A two-helix minibinder against the Bordetella kinase BtrW

The starting design was a 64-residue minibinder that laid two helices against the serine/threonine-protein kinase BtrW from Bordetella.

Target: MSSKTDTLELSVTATTATDALYWLEHIALRDRWSARLRFTLTLCADEALNNIVSHAFTPGHPAAIHLTLRQTRREVSLHIADNGAAYDPTQALSPPLARSLDDAQPGGHGLRLMRHFMHALSYQRRDGWNHLTLTSHSAPES

Starting design: MSAREAWEPIMEALQEAFDVLMESRKEARDSSSEEDVERARARFRRVRRQAYRALYELEREEED

The predicted pose of the binder on its target:
């Protein structure tokens, strides 16, 4: 089975993450994703996009966000590219554990859950763009 | 209760809280129902914090 690719290009607005999630929900329904795949990928995409929107703000130089979803029989990957300021969210999980979970650094909880839910999480900065890739095993079962 | 036994019900609660949040955001898109979105978001954040705690304990229990 060949791969399937879907793309979406977004500007950074108050609705950027919501628009992306509606796009993913449409694909999940169309391609009959399992409830677990839909839940984990949309949750992780929401966390990543809210983080990106928080960092992509540059007055007079609007940020762009490009989404690419690739699906095979075994794998679904979401590539999120943005031209905002460089930020590697995977490094947010490097600090030593806080004395208590209430002392944990803000913003790290979602990204640590993302690492747990995804089979792979990778980041690359290239030519002024951040590239974050979330990879999960695909469902539907057939 | 072990960390793994605590994890499964918290994952179910997280999925449900996220689904409620997504539905609230969908409904608010057609109306300005920001109170429902903020209520669902607050619930989601509380359950997400519980899930993070459960994951922290699970990872510690699985380390040798």
């Amino acid at each position: 089975m060949s791969s399937k690719t879907d793309t979406l290009e977004l500007s950074v607005t108050a609705t950027t993450a919501t628009d992306a999630l509606y796009w993913l929900e449409h694909i999940a329904l169309r391609d009959r994703w399992s409830a677990r795949l839909r839940f984990t990928l949309t949750l992780c995409a929401d966390e990543a996009l809210n983080n990106i929107v928080s960092h992509a703000f540059t007055p007079g130089h609007p940020a762009a966000i490009h989404l690419t979803l690739r699906q095979t029989r075994r794998e679904v990957s979401l590539h999120i590219a943005d031209n905002g300021a460089a930020y590697d969210p995977t490094q947010a999980l490097s600090p030593p554990l806080a004395r208590s979970l209430d002392d944990a650094q803000p913003g790290g909880h979602g990204l640590r859950l993302m690492r747990h839910f995804m089979h792979a999480l990778s980041y690359q900065r290239r030519d002024g763009w951040n590239h974050l890739t979330l990879t999960s095993h695909s469902a539907p079962e057939s | 209760m072990s960390a793994r036994e605590a994890w499964e019900p918290i994952m179910e609660a997280l999925q449900e809280a996220f689904d409620v949040l997504m539905e609230s955001r969908k409904e608010a898109r057609d109306s300005s129902s920001e109170e429902d979105v903020e209520r669902a978001r607050a619930r989601f954040r509380r359950v997400r914090r519980q899930a993070y705690r459960a994951l922290y304990e699970l990872e510690r229990e699985e380390e040798d």

On the binder's first helix, M11, L14 and F18 covered a hydrophobic patch formed by target F39, L43 and F117, while K26 and R29 rested on target Y22. On the second, A51 and L55 met target L113, and R48 and E59 formed salt bridges with target E47 and R112. All structures and binding effects described here, however plausible, were computed and not measured. Each variant was built on the best design so far, the incumbent, and compared with it.

1. L55F ranked lower than the starting design, which remained the incumbent. The leucine, on the binder's second helix, had fitted against target R112, L113 and H116. A rigid ring may have been hard to accommodate there in this design, but the variant had no reliable pose from which to check.

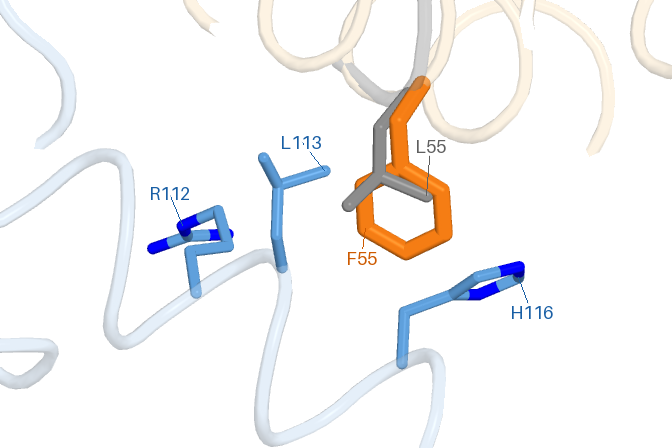
L55F laid onto the earlier pose, with the old side chain gray, the new one orange and target R112, L113 and H116 blue. Here and below, any dashes link polar atoms that lie close in one sampled model; a bond that most other predictions lack is treated as absent in the text.

2. M22L, K26G, R29Y and A51S together were far inferior by the score and were discarded. Binder M22 had touched target L21 and E25, K26 and R29 had lain against Y22, and A51 had met L113. Glycine tends to destabilize a helix, and serine brought polarity to a hydrophobic contact. Either could have hurt, but the placement was uncertain and no substitution could be singled out.

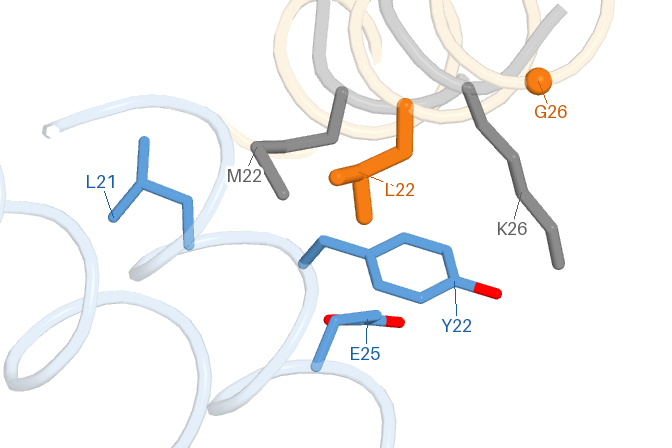
M22L and K26G beside target L21, Y22 and E25.

3. Q15M left the ranking essentially unchanged and was not kept. Methionine lay against target F39 as glutamine had, while binder W7 lost its contact with target H116. A more hydrophobic side chain at this first-helix position brought no evident advantage.

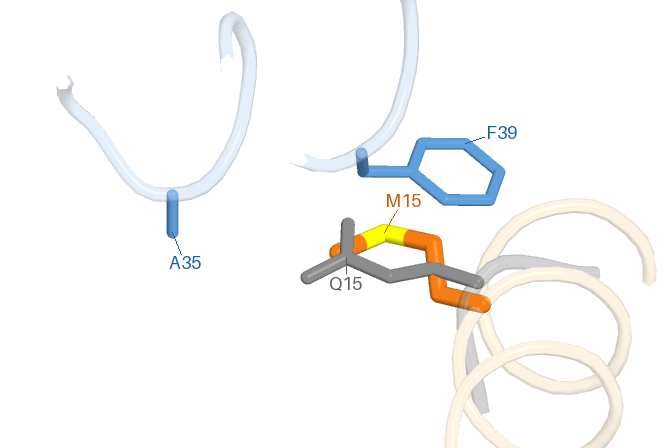
Q15M near target A35 and F39.

4. The variant with M11F, L14Y and K26Y was inferior by the score, so the incumbent stayed. Binder M11 and L14 had shared target F39 and F117, and K26 had contacted Y22. Adding aromatic rings on neighboring helical turns may have crowded the hydrophobic patch, although no dependable pose emerged to show it.

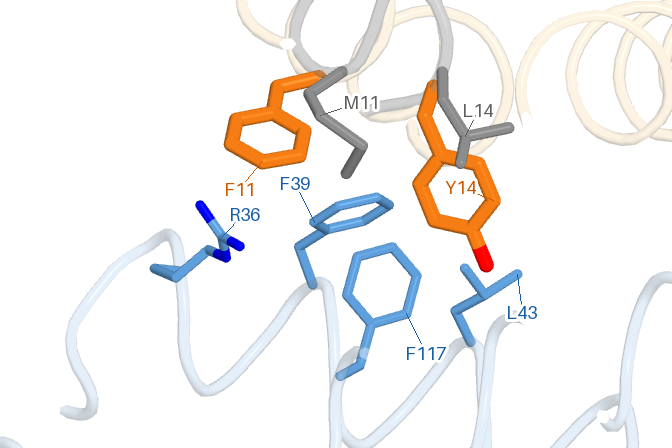
L14Y and M11F laid onto the earlier pose, with target R36, F39, L43 and F117.

5. F44Y ranked higher and became the incumbent. The ring, on the binder's second helix, still rested on target L43, and its new hydroxyl formed a hydrogen bond to target E47. Binder L14 also gained contact with L43. Tyrosine probably suited this boundary between nonpolar and charged surface because it could serve both.

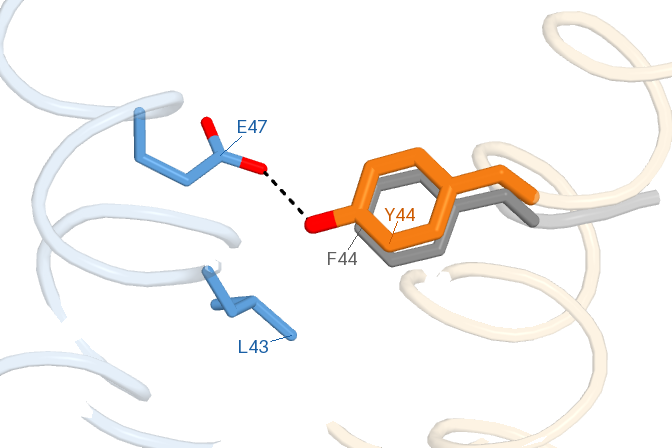
F44Y with target L43 and E47.

6. Combining K26E, Y52F, L55T and E59A gave a far lower rank, and the set was dropped. Binder K26 and E59 had formed salt bridges with target E25 and R112. Y52 had touched target L101, A104, H109 and R112, and L55 had met R112 and H116. The substitutions removed both charge pairings, put an acid near E25 and shrank a hydrophobic side chain. These were plausible costs, but the model could not place the variant with confidence.

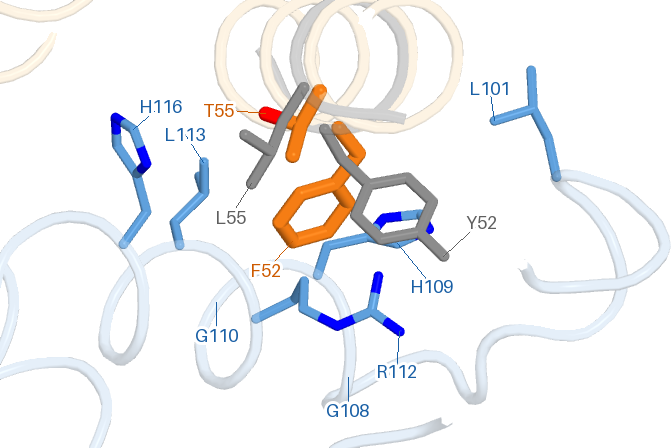
Y52F and L55T laid onto the earlier pose, with target L101, H109, R112, L113 and H116 among the residues drawn.

7. M11V was superior by the score and was carried forward. Methionine had pressed against target F117, whereas valine only grazed F39 and F117. The contacts did not explain the gain, though it showed that this first-helix position did not need a long side chain.

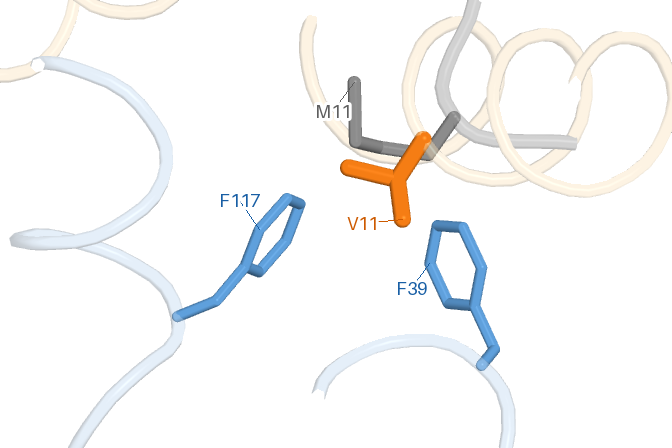
M11V facing target F39 and F117.

8. With F18W and R25L, the design ranked higher, giving a new incumbent. Tryptophan kept the phenylalanine's contacts with target F39, T42, L43 and D46, extended to L21 and hydrogen-bonded to T42. Its larger ring and polar NH seemed well matched to this mixed surface. Position 25 gave up a hydrogen bond to target T18 and a salt bridge to D46, with leucine instead lying against T18 and Y22 and making a backbone hydrogen bond with Y22.

The pose also shifted. Binder L14 moved from target F39 and F117 toward L113, V11 settled on F117, R41 hydrogen-bonded to T18, and D19 lost its salt bridge to R38. The gain could not be assigned to either substitution alone.

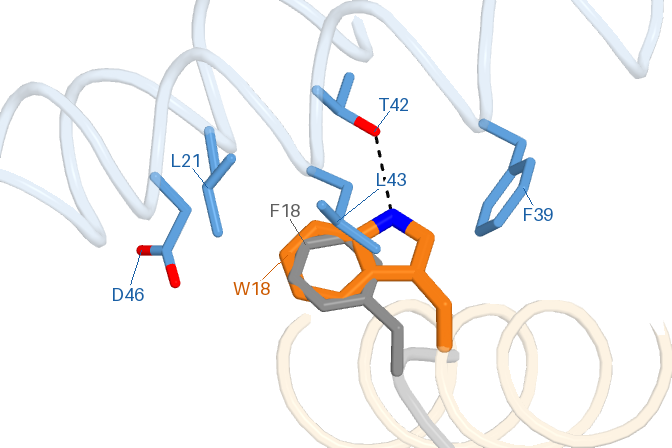
F18W among target L21, F39, T42, L43 and D46.

9. E12D, D19F, E34M and Y52D jointly proved superior by the score, and all were retained. Binder positions 12 and 19 had lacked steady contacts. Now D12 formed a salt bridge with target R36, and F19 spread across A35, R38 and F39. M34, like the glutamate before it, stayed clear of the target. D52 still touched target H109 but lost the tyrosine's hydrogen bond to that residue's backbone and its contact with L113. Elsewhere, binder W7 gained a hydrogen bond to target H116 and contact with F117, and L14 returned to F39. The new first-helix contacts may have outweighed the losses at position 52.

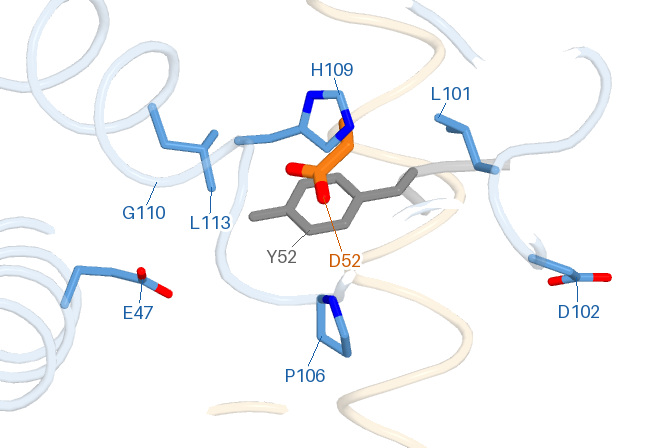
Y52D with target L101, H109, L113 and neighboring residues.

10. Y44W with D52S ranked lower and was set aside. Tryptophan touched target L43 as tyrosine had, while serine stayed against H109 and added hydrogen bonds to H109 and R112. Other contacts came and went, with binder W7 leaving target F117 and L55 leaving L113. The larger ring or the loss of negative charge near R112 might have been responsible. In any case, extra hydrogen bonds did not guarantee a better design.

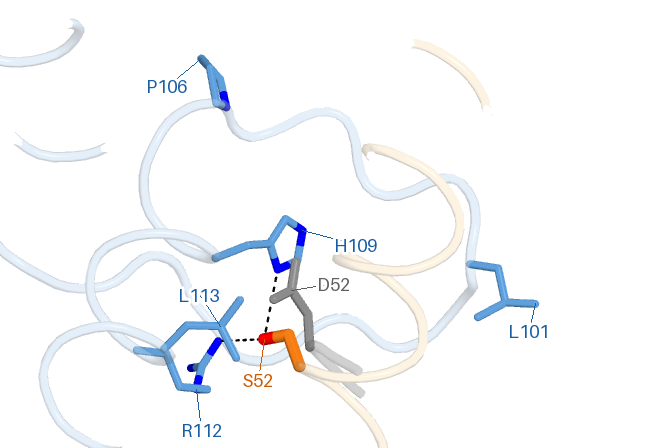
D52S near target H109, R112 and L113.

11. K26Y, R49K, R53L and Y56F came out about level with the incumbent and were not adopted. Binder Y26 sat more fully on target Y22 than the lysine had. Position 49 lost a faint contact with target L101 and D102, position 53 left L101, and the ring at 56 moved from L97 to R99 and R112. These contacts were either of little importance or offset one another.

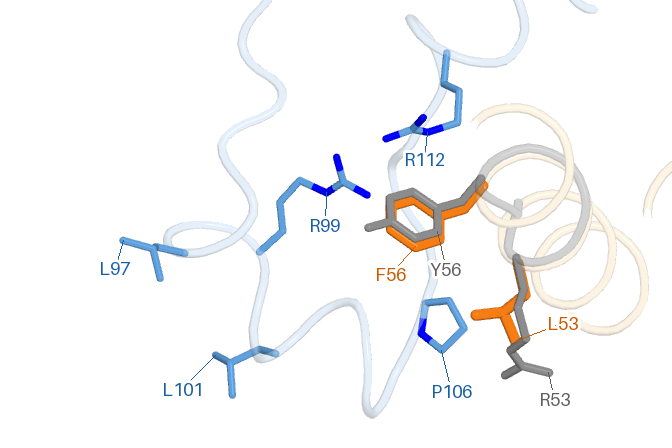
Y56F and R53L with target L97, R99, L101, P106 and R112.

12. The set R53P, L58I and E59D was inferior by the score and went no further. Binder P53 touched target L97 in place of L101, I58 made closer contact with H116, and D59 preserved the salt bridge to R112. Since the interface looked largely intact, strain in the second helix was a reasonable suspect: proline lacks the backbone NH needed for helical hydrogen bonding. It was not tested alone.

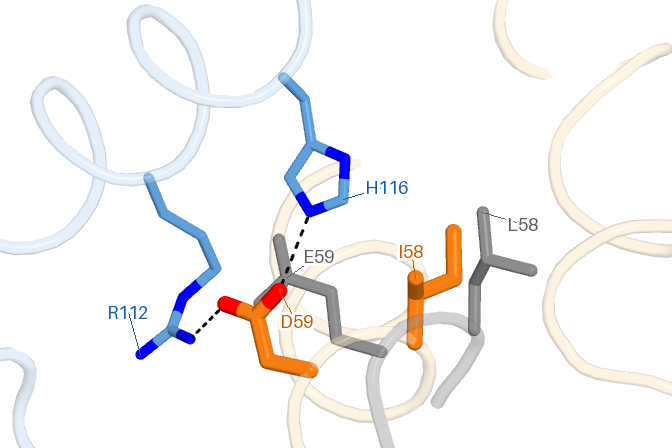
E59D and L58I beside target R112 and H116.

13. Y56F on its own made no appreciable difference to the rank, and tyrosine stayed. The ring, late in the binder's second helix, exchanged target L97 for L101 and R112. As in variant 11, the hydroxyl appeared dispensable.

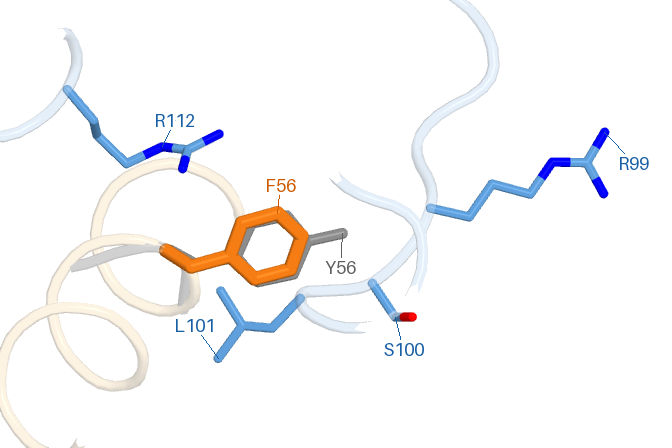
Y56F, with the old binder laid onto the new pose, near target R99, S100, L101 and R112.

14. R29K was comparable by the score and did not replace the incumbent. Arginine, near the end of the first helix, had rested on target Y22, whereas lysine found no steady partner. That peripheral contact apparently contributed little.

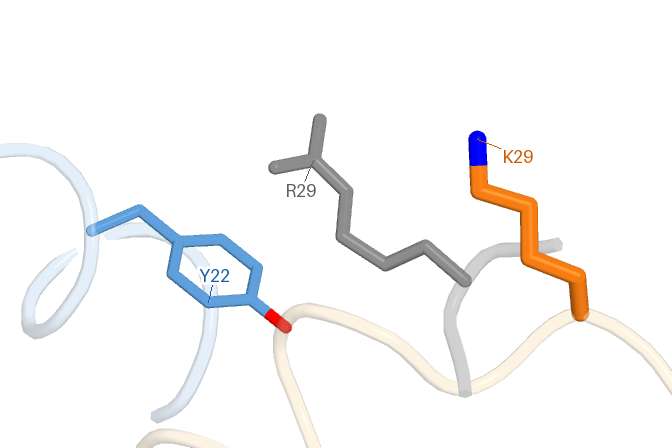
R29K near target Y22.

15. F19V and L55F together ranked about the same as the incumbent and were not carried forward. Valine lost the ring's contacts with target A35, R38 and F39, and F55 kept L113 but not R112 or H116. Meanwhile, binder L14 gained target L43 and L25 gained T18 and Y22, while W7 and Y44 lost contacts. Repacking may have compensated for the losses. L55F had ranked lower in variant 1, so its effect seemed to depend on the surrounding sequence.

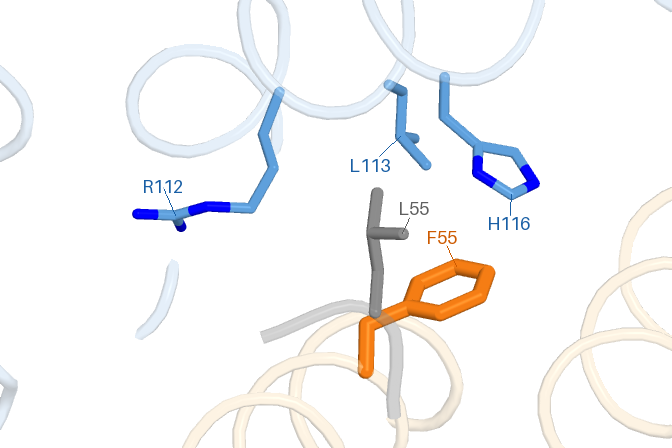
L55F with target R112, L113 and H116.

16. L14Q ranked far lower, and leucine was kept. Glutamine still touched target F39, while binder Q15 gained contact with target R36 and Y44 lost L43. The contacts changed only modestly, so the likely cost was chemical: a polar amide sat in the hydrophobic patch, where it would give up water without finding good hydrogen-bond partners.

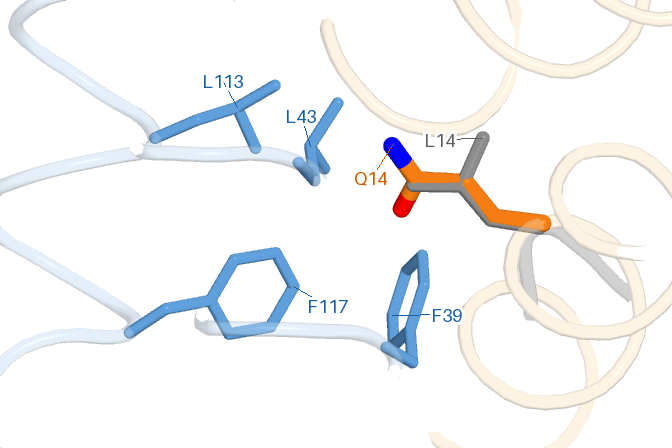
L14Q among target F39, L43, L113 and F117.

17. M22V, S33D and R48F were together superior by the score and were accepted. Binder V22 preserved the methionine's contacts with target L21 and E25, and loop position 33 remained away from the target. F48 gave up the arginine's salt bridge to target E47 but lay against E47, H109, G110 and L113. Binder L14 regained target L43 and F117, although W7 and V11 left F117, D52 left H109, and E23 came close to the like-charged E25. Broader packing by F48 was a plausible source of the gain, but no variant isolated it.

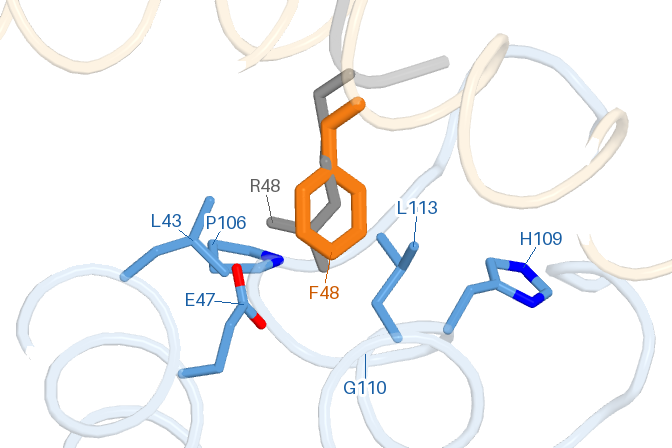
R48F with target E47, H109, G110, L113 and neighboring residues.

Variant 17 was the best design overall, ranking far higher than the start with a confidently predicted interface. It carried M11V, E12D, F18W, D19F, M22V, R25L, S33D, E34M, F44Y, R48F and Y52D.

Final design: MSAREAWEPIVDALQEAWFVLVESLKEARDSSDMEDVERARARYRRVFRQADRALYELEREEED

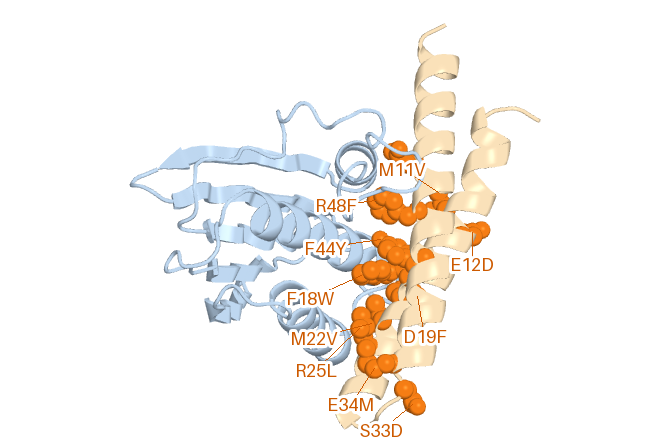
The final complex, with the target pale blue, the binder pale orange and side chains that differ from the start as orange spheres.

For this target, the predictions favored a hydrophobic center with polar partners around it. Binder position 14 needed a nonpolar side chain such as leucine against target F39, L43 and F117, with valine sufficient nearby at 11. Tyrosine was preferred to phenylalanine at 44, beside target L43 and E47. The best design also placed W18 across target L21, F39, T42, L43 and D46, and F48 against H109, G110 and L113, though both arrived with other substitutions. A51 and L55 completed the cover over target L113. At the edges, acids faced the target's arginines: D12 at R36, E23 at R38, and D52 and E59 at R112. Binder positions 15, 29 and 56 tolerated the single substitutions tried.

The predictions argued most clearly against a polar residue at 14, and phenylalanine at 55 never raised the rank. Less certainly, because the evidence came from combined substitutions, they disfavored glycine or proline within the helices, aromatic rings at both 11 and 14, and stripping away the side chains that met target E25 and R112.